Mutating an antibody against a nuclear transport factor 2 family protein

The target is a nuclear transport factor 2 family protein from Burkholderiaceae: MEDHLLILHLLQDYLDALHKGDATSLSEVFDADAAVIGMVRGEAVHKPVATYLDGVANRKSPQALGEPYRMQILSVQVVGHIASANVHVPLLGNNYYNFLSLRKRDGRWWIVNKLYAHVDT

The starting antibody Fv, numbered sequentially along each chain, is: VH: QVQLVQSGAEVKKPGSSVKVSCEASGVTFSKSAFSWVRQAPGQGLEWMGGINLVYDTANYAQKFQGRVTITADGLTSTVYMELSRLRSEDTAVYFCARADTESFSSGGALDIWGQGTMVTVSA VL: DIQMTQSPSSLSASVGDRVTITCRASQSFKFALNWYQQKPGKAPSLLIFSNKDLASGVPSRFSGSGSGTDFTLTISSLQPEDFATYYCQQYFLGKYTFGQGTKVEIK

Nothing here is measured; all structures and effects on binding are computed predictions.

Light-chain K30, in CDR-L1, hydrogen-bonds to the target backbone at S27 and F30 and rests against A32. Is K30→R predicted to harm or help the complex? It helps, becoming the current lead. Arginine keeps those bonds and trades A32 for target W110, plausibly a better partner for its flat tip.

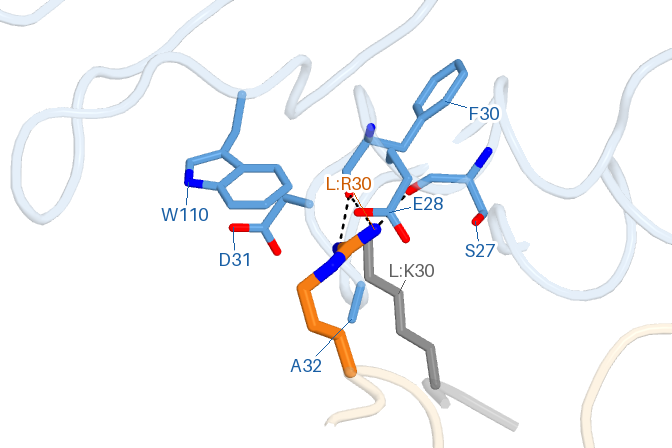
Light-chain K30→R near target S27, F30 and W110, with the old side chain gray, the new orange and the target blue. Each close-up shows one of several predicted models, with close polar atoms joined by dashes; the text follows the consensus of the predictions, so the two can differ.

Heavy-chain T101, in CDR-H3, grazes target T51, while light-chain R30 holds the target backbone and W110. Would heavy-chain T101→P + light-chain R30→K hurt binding? Yes, it is predicted to hurt badly. No reliable pose emerges. Proline might distort the loop, but the lysine's return confounds that reading.

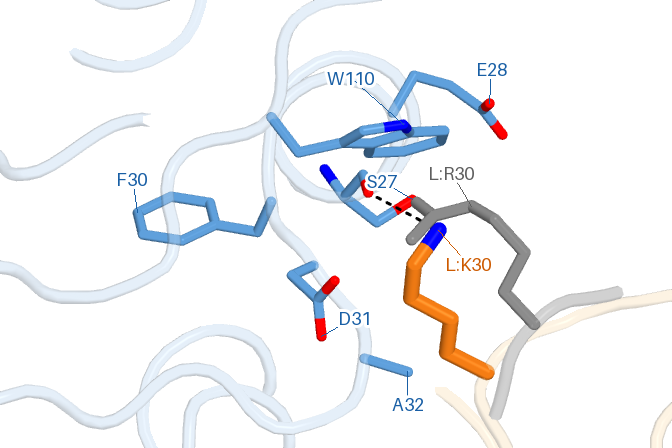
Light-chain R30→K near target S27, F30 and W110.

Light-chain F31, in CDR-L1, lies against target S27, A32 and L53. Would the F31→T variant bind less well than the current lead? Yes, far less well in the model. It cannot be placed confidently, probably because threonine is too small to cover that patch.

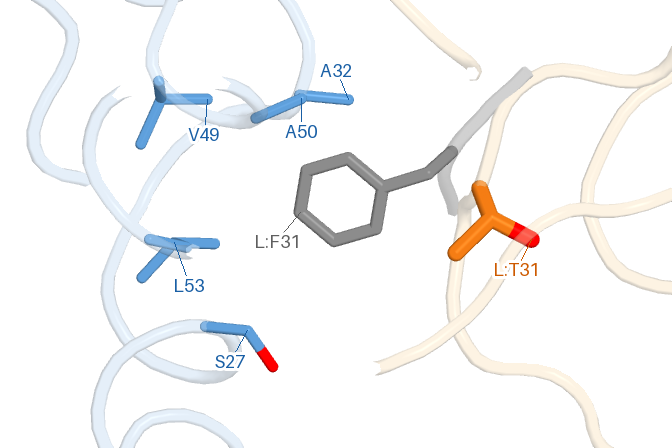
Light-chain F31→T, overlaid on the earlier pose, near target S27, A32 and L53.

Heavy-chain A109, in CDR-H3, has no lasting target contact; light-chain R30 still meets S27, F30 and W110. Can heavy-chain A109→G + light-chain R30→K be regarded as beneficial? No, the predicted harm is large. The pose is again uncertain, and this step cannot apportion blame.

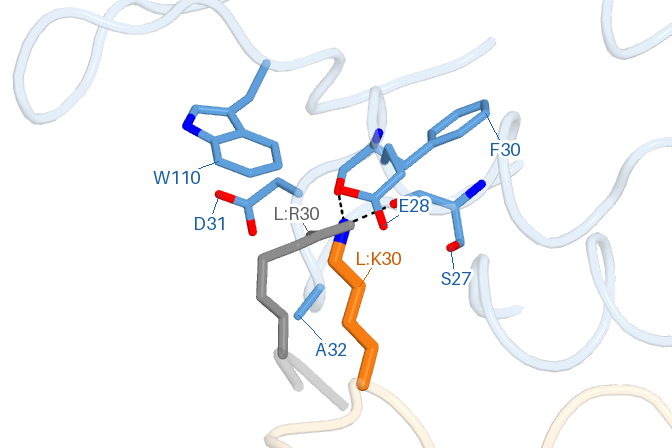
Light-chain R30→K beside target S27, F30 and W110.

Neither heavy-chain G108, in CDR-H3, nor light-chain D53, in CDR-L2, steadily touches the target. Can I order G108→H + D53→N without worrying about losing binding? Yes, predicted binding improves, and both mutations join the current lead. Histidine reaches the target helix, touching A50 and T51 and hydrogen-bonding to D54. Asparagine makes no steady contact, though shedding negative charge near an acidic surface may contribute.

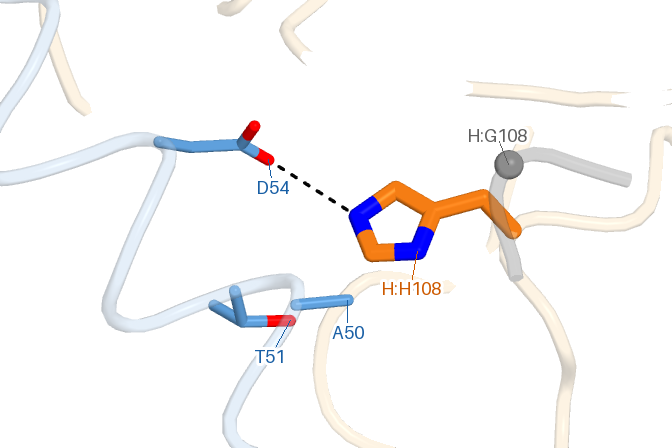
Heavy-chain G108→H near target A50, T51 and D54.

Light-chain F31 still covers target S27, A32 and L53. Is F31→Y harmful or helpful? The prediction is harmful. Tyrosine keeps those contacts, adds target A50 and hydrogen-bonds to the S27 backbone, so contacts do not explain the loss. Burying a hydroxyl may cost more than the bond repays.

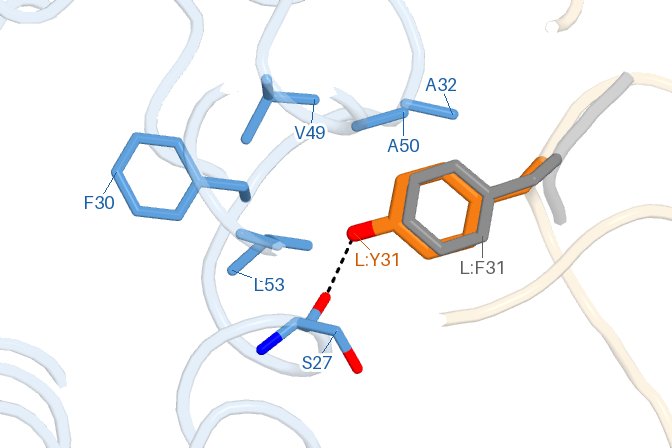
Light-chain F31→Y near target S27, A32, A50 and L53.

Light-chain Y91, in CDR-L3, hydrogen-bonds to target D54. Would Y91→I weaken the antibody's hold? Yes, severely, according to the prediction. Isoleucine makes no steady contact, presumably lacking both the reach and the hydroxyl that this carboxylate needs.

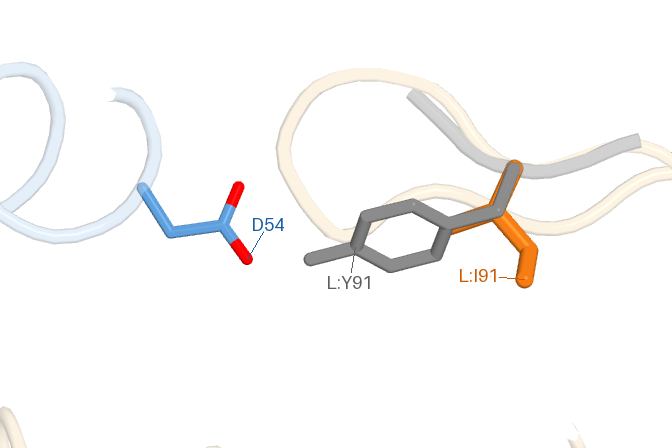
Light-chain Y91→I near target D54.

Light-chain R30 engages the target backbone and W110, and light-chain L93, in CDR-L3, touches target A23 and L53. Would the R30→S + L93→I variant bind less well? Yes, predicted binding falls. Isoleucine keeps leucine's partners. Serine retains W110 but swaps the bonds to S27 and F30 for a backbone bond with A32, while heavy-chain T57 loses its packing on target N58. Serine's short reach is a plausible but unisolated cause.

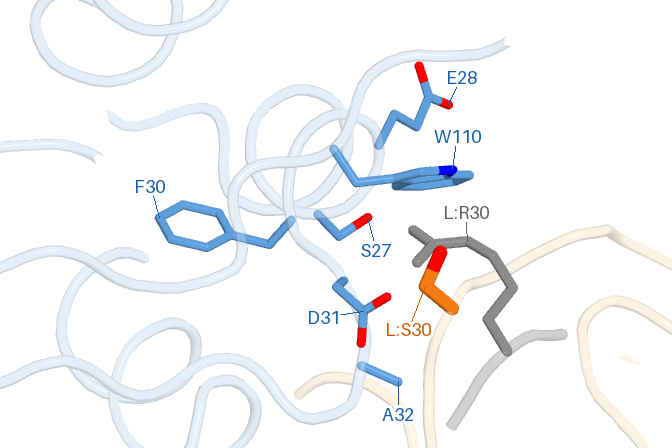
Light-chain R30→S near target S27, F30, A32 and W110.

In CDR-H3, heavy-chain T101 brushes target T51, while E102 and A109 make no steady contact. Can T101→L + E102→F + A109→G be considered beneficial? Yes, the model favors it, and all three carry forward. The L101 backbone hydrogen-bonds to T51, and F102 lies against target K47, whose long hydrocarbon stem suits a ring. G109 stays out of contact, and heavy-chain T57 loses its bond to target N58. The new contacts may explain the gain, but credit belongs to the set.

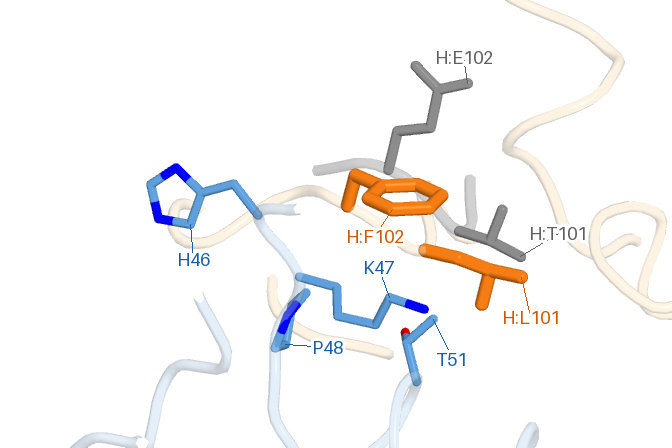
Heavy-chain T101→L + E102→F near target K47 and T51.

Heavy-chain Y55, in CDR-H2, now hydrogen-bonds to target K47 and the T51 backbone while covering D54, G55 and N58. Light-chain R30 touches target W110 and forms a salt bridge with E28, but sits near the like-charged R108. Can I order Y55→F + R30→N without risking binding? Yes, binding is expected to improve, and this becomes the current lead. Phenylalanine keeps the packing without the bonds. Asparagine retains W110 and restores the bonds to the S27 and F30 backbone. That fit, with the repulsion gone, may outweigh the lost polar contacts.

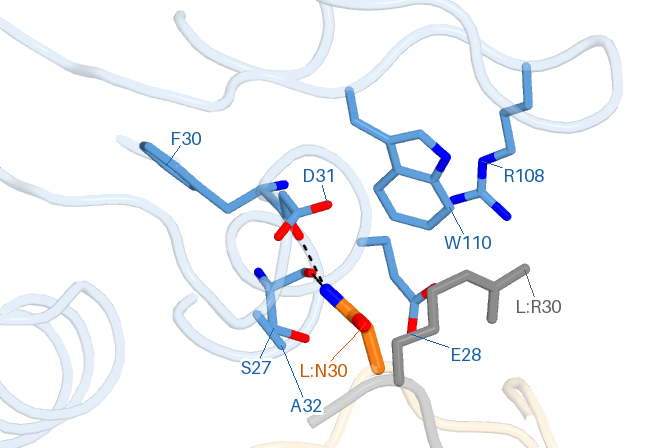
Light-chain R30→N near target S27, E28, F30, R108 and W110.

Heavy-chain F104, in CDR-H3, sits on target strand residues A35, H46, K47 and P48; light-chain L93 touches target A23 and L53. Does F104→M + L93→P harm or help? It harms predicted binding. Methionine reaches only D33 and P48, and proline merely skims A23, D54 and A57. Thinner packing at either site could be responsible.

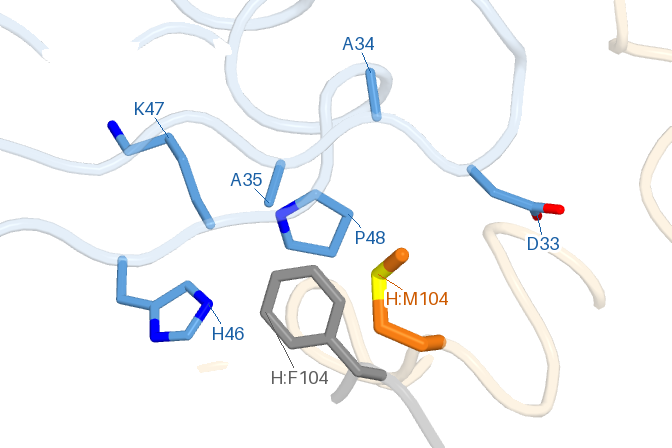
Heavy-chain F104→M near target D33, A35, H46 and P48.

With heavy-chain F104 on that same strand surface, would F104→L alone hurt? Yes, it is predicted to. Leucine keeps target H46 and P48 but loses A35 and K47, suggesting that greasiness cannot replace a broad, flat ring.

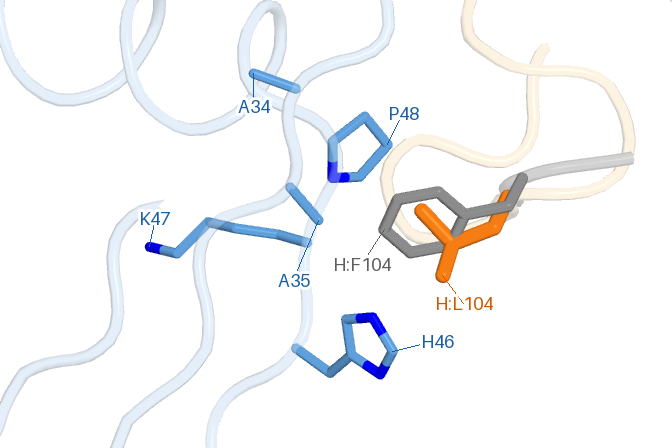
Heavy-chain F104→L near target A35, H46, K47 and P48.

Light-chain G94, in CDR-L3, only just touches target D54. Would the G94→T variant bind less well? Yes, the prediction is weaker. Threonine only grazes D54 and N58, which explains little; the loop may need glycine's backbone freedom.

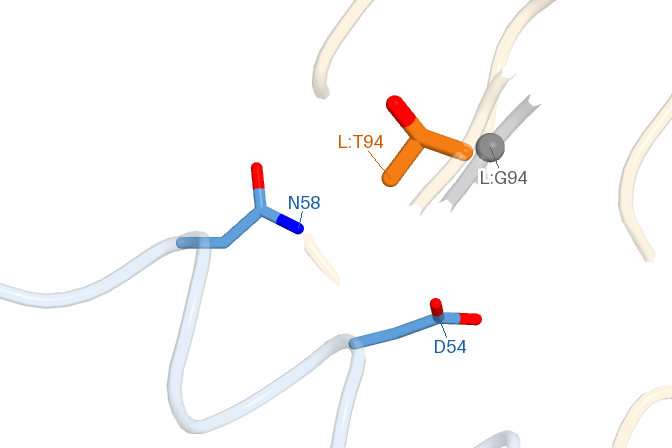
Light-chain G94→T near target D54 and N58.

Heavy-chain N52, in CDR-H2, brushes target D54. Light-chain N53 now hydrogen-bonds to target D33, and light-chain F92, in CDR-L3, rests on target T24 and S27. Can N52→D + N53→E + F92→Y be counted as beneficial? No, it is strongly detrimental in the model. Tyrosine trades packing for a bond to T24, while the new carboxylates face target D54 and D33. Repulsion is the likeliest cause, though no mutation is tested alone.

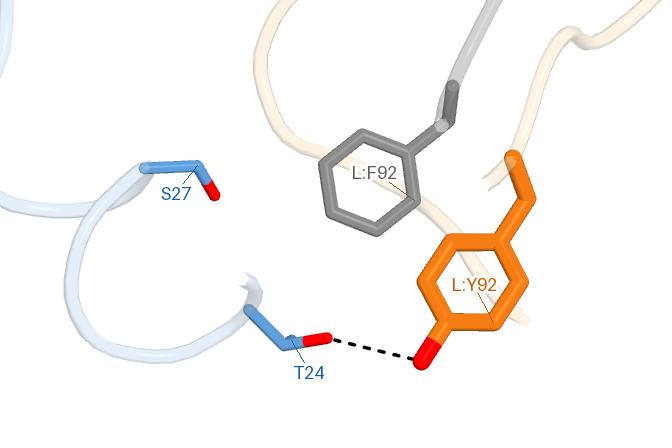
Light-chain F92→Y near target T24 and S27.

Heavy-chain F104 still spans target A35, H46, K47 and P48. Can I order F104→Y without fear of losing binding? No, predicted binding drops. Tyrosine gains hydrogen bonds to H46 and the K47 backbone but stops packing on K47. Accommodating the hydroxyl may pull the ring from its best seat.

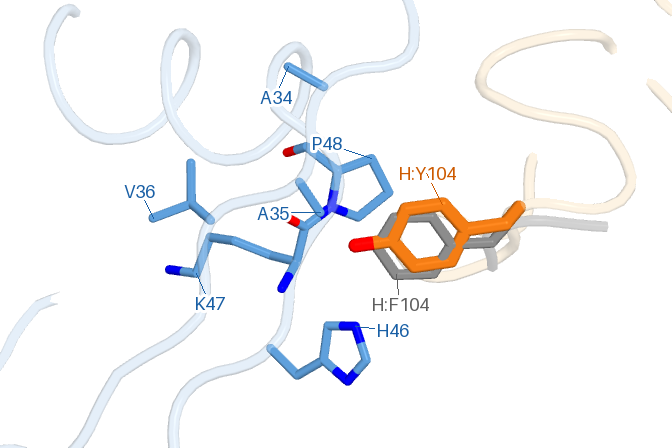
Heavy-chain F104→Y near target A35, H46, K47 and P48.

Heavy-chain F55 covers target D54, G55 and N58, heavy-chain F102 touches K47, and light-chain F92 touches T24 and S27. Is F55→M + F102→Y + F92→V harmful or helpful? Neither; the prediction is roughly neutral, so the current lead stays. Methionine keeps the same partners, tyrosine adds target H46, and valine loses contact. These sites may be tolerant, or gains may offset losses.

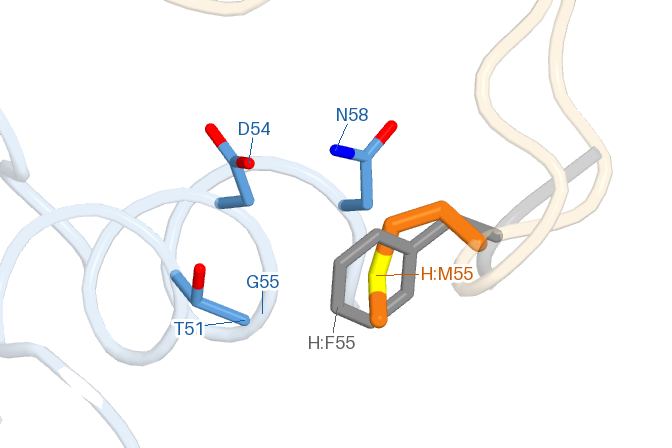
Heavy-chain F55→M near target D54, G55 and N58.

The best design, predicted to bind far better than the start and with a confident interface, carries heavy-chain Y55→F + T101→L + E102→F + G108→H + A109→G and light-chain K30→N + D53→N: VH: QVQLVQSGAEVKKPGSSVKVSCEASGVTFSKSAFSWVRQAPGQGLEWMGGINLVFDTANYAQKFQGRVTITADGLTSTVYMELSRLRSEDTAVYFCARADLFSFSSGHGLDIWGQGTMVTVSA VL: DIQMTQSPSSLSASVGDRVTITCRASQSFNFALNWYQQKPGKAPSLLIFSNKNLASGVPSRFSGSGSGTDFTLTISSLQPEDFATYYCQQYFLGKYTFGQGTKVEIK

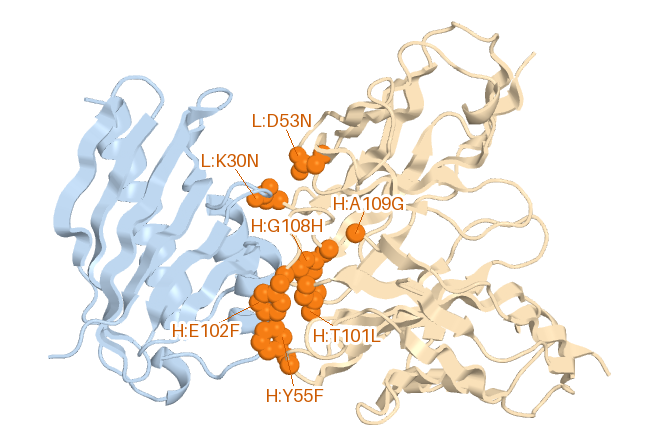
The final complex, with the target pale blue, the antibody pale orange and side chains that differ from the start as orange spheres.

The predictions favor phenylalanine at heavy-chain 104, on the target's strands, and at light-chain 31, beside target S27 and L53. Both smaller side chains and tyrosine fare worse at these positions. Target D54 suits hydrogen-bond donors, light-chain Y91 and heavy-chain H108, while D33 pairs with light-chain N53 and forms a salt bridge with light-chain K52. Light-chain 30 appears best served by a neutral amide that reaches the target backbone.

Nonpolar side chains at heavy-chain 55 and 102 and light-chain 92 and 93, plus the backbone of heavy-chain L101, complete the modelled interface, though their separate contributions are untested. The predictions argue for keeping light-chain G94, avoiding acids opposite target D33 and D54, and not assuming that an extra hydrogen bond improves a well-packed ring.